Designing a minibinder against a bacterial host attachment protein

The starting design was a 65-residue minibinder that lay along an exposed strand of its target and reached onto a neighboring helix. The target was a host attachment protein, or possibly one domain of it, from a Gammaproteobacteria bacterium. All structures and binding effects described here were computed, not measured.

Target sequence: MSGYTIFVADTRHATVFELTQPGAPPRALETLENPFTARHDRDLGADAPGSVVMRTGRDGGGAGSRRTSFQARRSHKQHAVEQFARQLAERITLAARDNHGKGLVLVAAPRFLAEVRSHLPKSAQQHIVREVPRDLAGLPAAALQHRLAEALQPMND

Starting binder: EIRIRRISEDEYLVSVRREGEREPVIYRFRAYRMRQGVLISHLVDERNREPPEDVRREVRRRILQ

A model of the two together, with the target as the first chain:
Amino acid sequence: MSGYTIFVADTRHATVFELTQPGAPPRALETLENPFTARHDRDLGADAPGSVVMRTGRDGGGAGSRRTSFQARRSHKQHAVEQFARQLAERITLAARDNHGKGLVLVAAPRFLAEVRSHLPKSAQQHIVREVPRDLAGLPAAALQHRLAEALQPMND
Amino acid sequence: EIRIRRISEDEYLVSVRREGEREPVIYRFRAYRMRQGVLISHLVDERNREPPEDVRREVRRRILQ
């Protein structure tokens, strides 16, 4: 393996690292920011009713006749997370095209990792040599170096 | 004061001068124009300087304007 391009992400940020080999210090190259979470955390759902009054006989008394502001706020946050995952997947796809013999590594908490993976084309997925289902975003450089060394240990004896 | 210069299709030089500083600090940003909207990133320089949040917010505002 001639090196790694590593995406370490959470729902708010992703940092792209270059790593020459397991155990070496990773070098940060670029930080991507989710624009949707910073603006909407306070005001989601308060002013945006998403339903119309339904006069059908089927659901007139159902619990779903009107969304609460809490549910609307979670819906907008989930949308912001999904949009960032799509953007990140597109950025990863670009990196896969310029792979140059490097392995791609995705590092994120399990739910977000699954969301990002769901938006990757199969051609990009073929370049992913390891997925690390852990939230390592925000770790100091030394701690990240240690965790990546562990995660990238060869599986073969 | 923040000055933004577009230097290529997707790259920007951002010059930030704070009160009392003799030299501005230069940051580099990229804007990826995608199906899913515009993804804005900042490049990490050799000194590992990260642009402050106020700078990042203002750059985004001007690029998306």

Binder His42 and Val44 made backbone hydrogen bonds with target Thr31 and Leu29, and binder Tyr32 and Ser41 hydrogen-bonded to target Glu30. Binder Met34, Gln36 and Leu39 met the target's helix around Gln87. From the binder's own helix, Arg56 formed a salt bridge with target Glu33, and Arg60 rested on target Pro35. Each mutant was built on, and compared with, the best design so far, called the parent.

1. Consider tyrosine in place of Arg30, glutamate in place of Arg35 and alanine in place of Val38. Predicted affinity fell far below the parent's, and no reliable pose emerged. The original residues had only grazed target Glu30, Glu90 and Gln87, respectively. Removing two positive charges near glutamates while adding a negative one may have hurt, but no substitution was isolated.

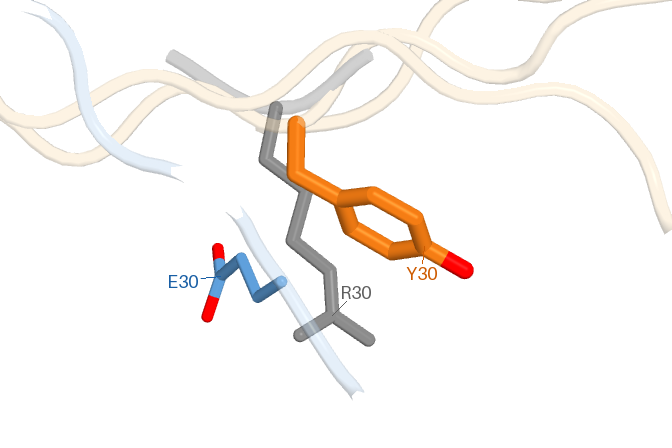
Tyrosine in place of Arg30, overlaid on the parent's pose near target Glu30, with the old side chain gray, the new one orange and target residues blue. Each close-up shows one of several predicted models, with close polar atoms joined by dashes; only those that persist from model to model count as bonds in the text.

2. The form with valine in place of Met34 and alanine in place of Leu39 was predicted to perform far worse than the parent. It could not be placed with confidence. Met34 had lain against target Gln87, Glu90 and Arg91, and Leu39 against Leu32 and Gln87, so the shorter side chains probably left that surface poorly filled.

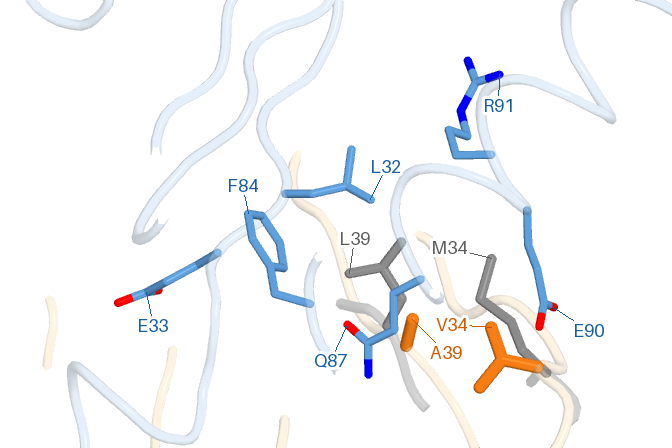
Valine in place of Met34 and alanine in place of Leu39, with target Leu32, Gln87, Glu90 and Arg91.

3. For phenylalanine in place of Leu39, the predicted verdict was weaker binding. The ring kept leucine's contacts and added target Arg91, but binder Met34 lost Gln87, and binder Gln36 lost both Arg86 and its backbone hydrogen bond to Gln87. The extra bulk seemed to displace its neighbors.

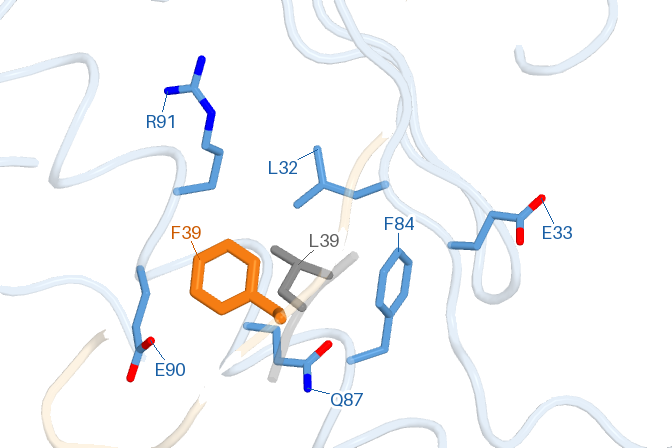
Phenylalanine in place of Leu39, with target Leu32, Phe84, Gln87 and Arg91.

4. Tyrosine in place of Val44 raised the predicted affinity. It preserved valine's contacts with target Ala28 and Leu29, including the backbone bond, while reaching Glu30 and hydrogen-bonding to Thr31. Binder Tyr32 also gained target Leu32. Broader coverage of the strand plausibly helped, and this mutant became the parent.

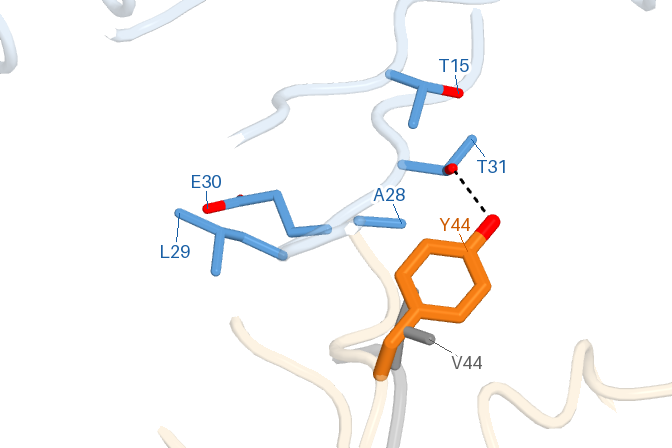
Tyrosine in place of Val44, with target Ala28, Leu29, Glu30 and Thr31.

5. The mutant with phenylalanine in place of Val38, valine in place of Ile40 and alanine in place of Leu43 outperformed the parent in prediction. Positions 38 and 40, previously in faint contact, made backbone hydrogen bonds to target Gln87 and Glu33, and binder Arg35 made one to Glu90. Position 43 largely released target Glu30, and a few other packing contacts shifted. Better backbone alignment may explain the gain, and all three substitutions were carried forward.

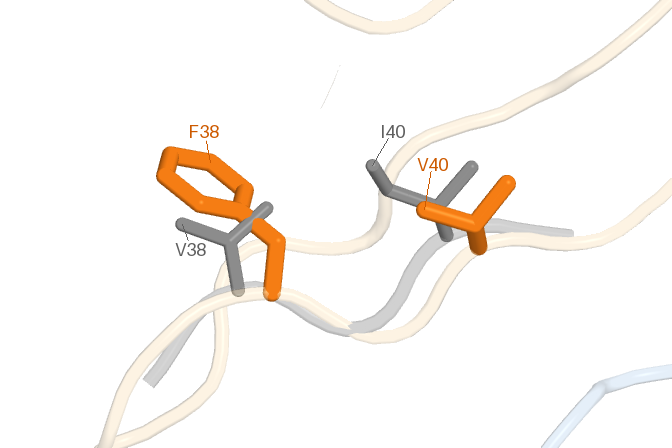
Valine in place of Ile40 and phenylalanine in place of Val38, with no target residue near enough to draw.

6. With serine in place of Tyr32, the computed verdict was far weaker binding. No dependable pose remained. Tyrosine had hydrogen-bonded to target Glu30 and Arg91 and packed against both, as well as Leu32. Serine retained a hydroxyl but presumably lacked the reach and surface to do the same.

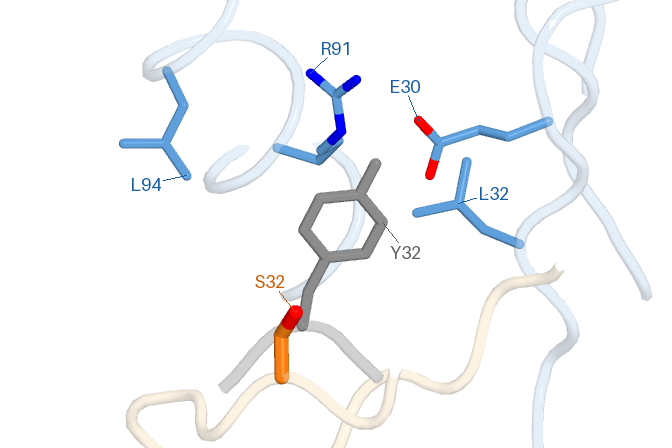
Serine in place of Tyr32, with target Glu30, Leu32, Arg91 and Leu94.

7. Take alanine in place of Tyr32 with glutamine in place of Leu64. Predicted affinity dropped steeply, and the pose was again uncertain. Leu64 had made no steady target contact, so losing the tyrosine ring was the likelier cause, as the serine mutant suggested.

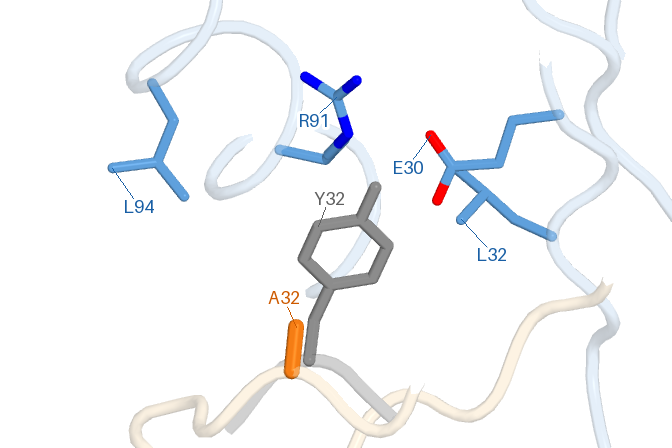
Alanine in place of Tyr32, with target Glu30, Leu32, Arg91 and Leu94.

8. The form with aspartate in place of Asn48 was predicted to perform on a par with the parent. Asparagine had brushed target Ala28 and Gln145, and aspartate brushed Arg27 and Ala28. The new charge found no firm partner, and the parent was kept.

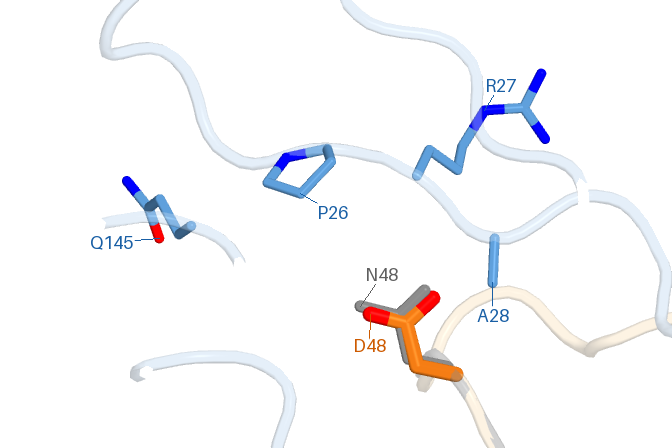
Aspartate in place of Asn48, with target Arg27, Ala28 and Gln145.

9. For asparagine in place of Phe38, the verdict was much poorer predicted binding. The backbone hydrogen bond to target Gln87 disappeared, with small packing changes elsewhere. These contacts hardly explained so large an effect, and a nonpolar side chain here may instead have supported the binder's own shape.

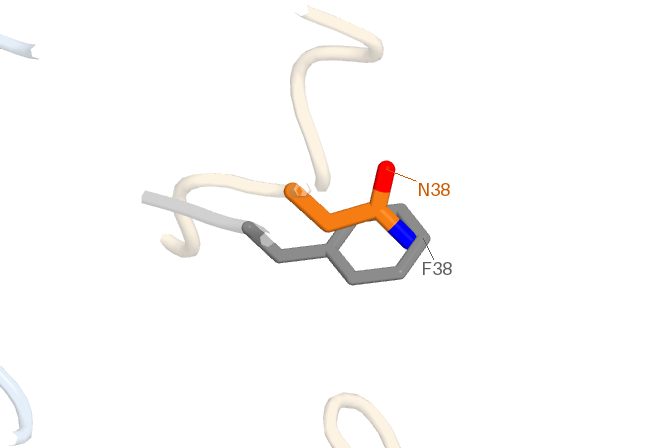
Asparagine in place of Phe38, with no target residue close enough to show.

10. Isoleucine in place of Tyr44 neither raised nor lowered the predicted affinity appreciably. It kept the backbone bond to target Leu29 and packed on Ala28 through Glu30, but gave up Thr15 and Thr31. Binder Glu50 took over hydrogen bonding to Thr31, perhaps compensating. Tyrosine stayed, though a nonpolar side chain larger than valine apparently sufficed.

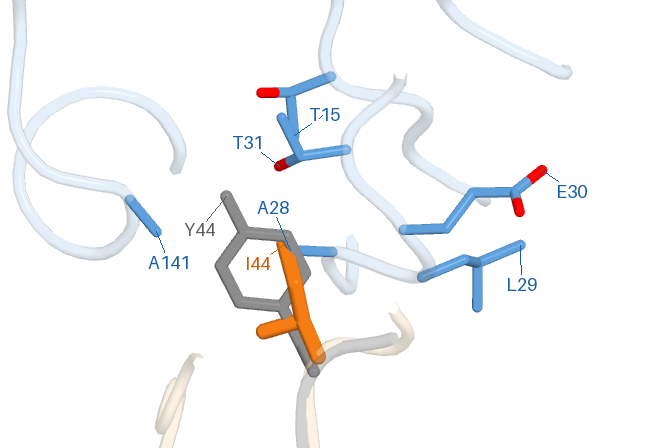
Isoleucine in place of Tyr44, with target Thr15, Ala28, Leu29, Glu30 and Thr31.

11. Against the target, the form with glutamate in place of Arg60 fared far worse than the parent in prediction. Its placement was unresolved. In the parent, arginine had formed a salt bridge with target Glu33 and rested on Pro35, so reversing the charge probably turned attraction into repulsion.

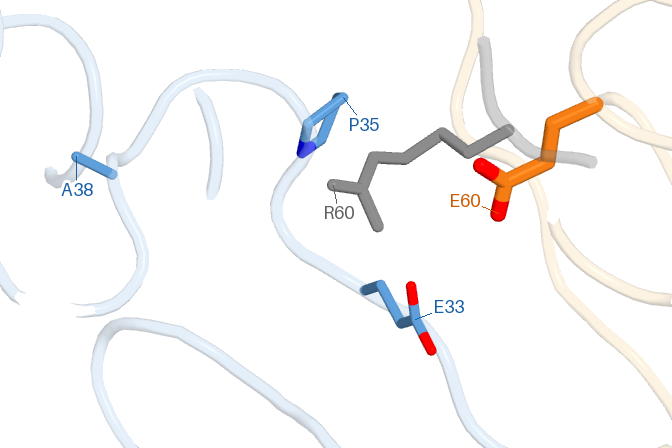
Glutamate in place of Arg60, with target Glu33 and Pro35.

12. With asparagine in place of Gln36 and phenylalanine in place of His42, predicted binding held steady. Asn36 hydrogen-bonded to target Gln83 and Gln87, where glutamine had offered only a backbone bond to Gln87. Phe42 reproduced histidine's backbone bond to target Thr31 and its packing on Thr31 and Glu33. The added contacts brought no net benefit, and neither substitution was kept.

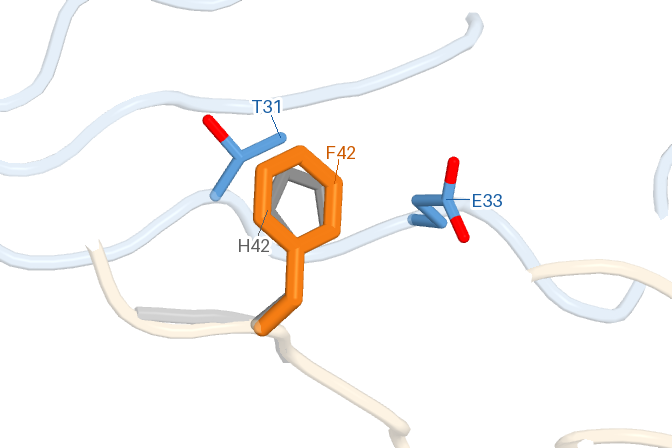
Phenylalanine in place of His42, with target Thr31 and Glu33.

13. Consider valine in place of Leu39 and tyrosine in place of His42. Predicted affinity was greatly lowered, with no trustworthy pose. Leucine had nestled against target Leu32, Phe84 and Gln87. Since an aromatic ring at 42 had seemed tolerable, suspicion fell on the shorter valine, although tyrosine could not be excluded.

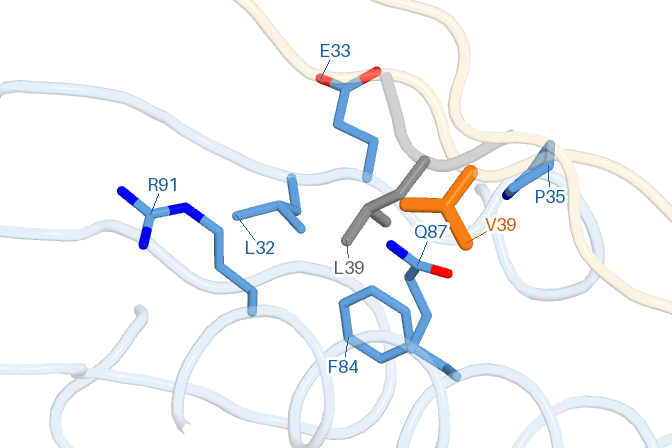
Valine in place of Leu39, with target Leu32, Phe84 and Gln87.

14. The form with methionine in place of Leu39 and glutamine in place of Tyr44 was expected to bind far less well than the parent. Gln44 kept most of tyrosine's contacts, and Met39 added target Arg91, but binder Met34, Gln36 and Phe38 all lost their hold on Gln87. This echoed phenylalanine at 39, though the more polar residue at 44 may have contributed.

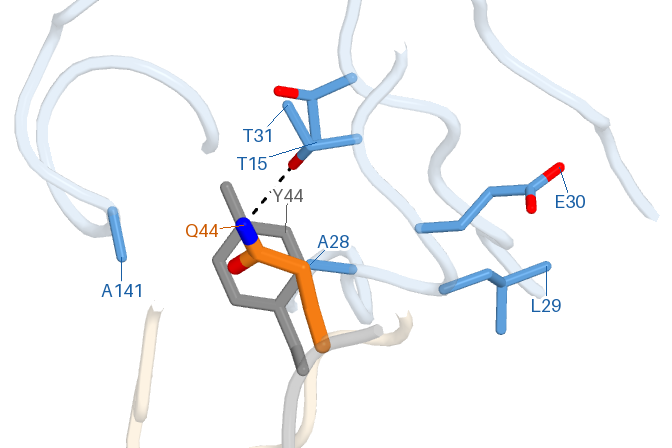
Glutamine in place of Tyr44, with target Thr15, Ala28, Leu29, Glu30 and Thr31.

15. For serine in place of Glu1 and asparagine in place of Gln36, the predicted verdict was improved binding. Position 1 made no steady contact either way. Asn36 again hydrogen-bonded to target Gln83 and Gln87, now also packing against target Phe36, and binder Met34 regained Arg91. The shorter amide appeared to fit well, but it had brought no gain alongside Phe42, so the credit remained uncertain. Both substitutions entered the parent.

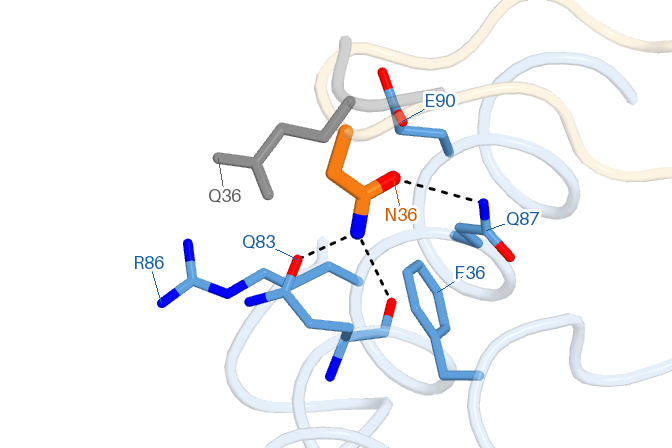
Asparagine in place of Gln36, with target Phe36, Gln83 and Gln87.

16. Alanine in place of Arg35, together with methionine in place of Phe38, raised the predicted affinity. Ala35 kept the backbone bond to target Glu90 without arginine's packing. Met38 remained nonpolar but lost the backbone bond to target Gln87, while binder Asn48 gained a hydrogen bond to Gln145. The contacts did not clearly explain the improvement. Both substitutions were kept.

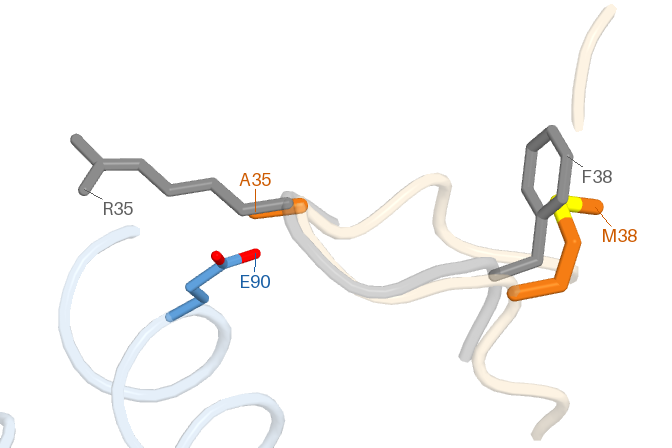
Alanine in place of Arg35 and methionine in place of Phe38, with target Glu90.

That mutant was the best overall, with a confidently modelled interface and far stronger predicted binding than the start. It carried Ser1, Ala35, Asn36, Met38, Val40, Ala43 and Tyr44.

Final binder: SIRIRRISEDEYLVSVRREGEREPVIYRFRAYRMANGMLVSHAYDERNREPPEDVRREVRRRILQ

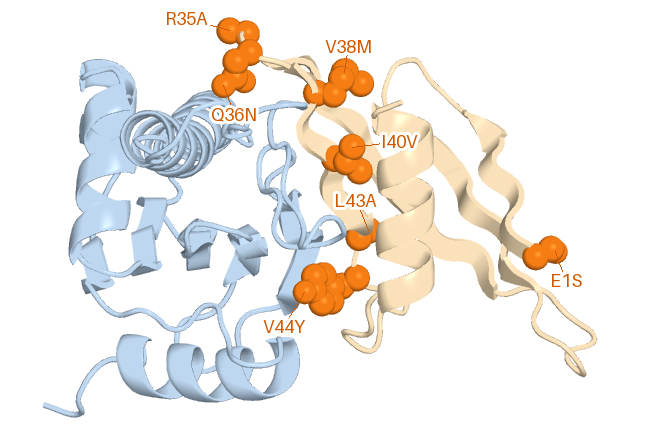
The final complex, with the target pale blue, the binder pale orange and side chains that differ from the start as orange spheres.

The predictions favored a binder whose positions 40, 42 and 44 paired by backbone with target Glu33, Thr31 and Leu29, with tyrosine or isoleucine at 44. They favored Tyr32 bridging target Glu30 and Arg91, and Leu39 fitted against target Leu32, Phe84 and Gln87. The best design also set Met34 and Asn36 against the target's helix, and Arg56 and Arg60 against its Glu33. They argued against small residues at 32, a polar residue such as asparagine at 38 and negative charge at 60. Replacing Leu39 also looked risky, since every mutant that did so fared worse, though only phenylalanine was tried alone.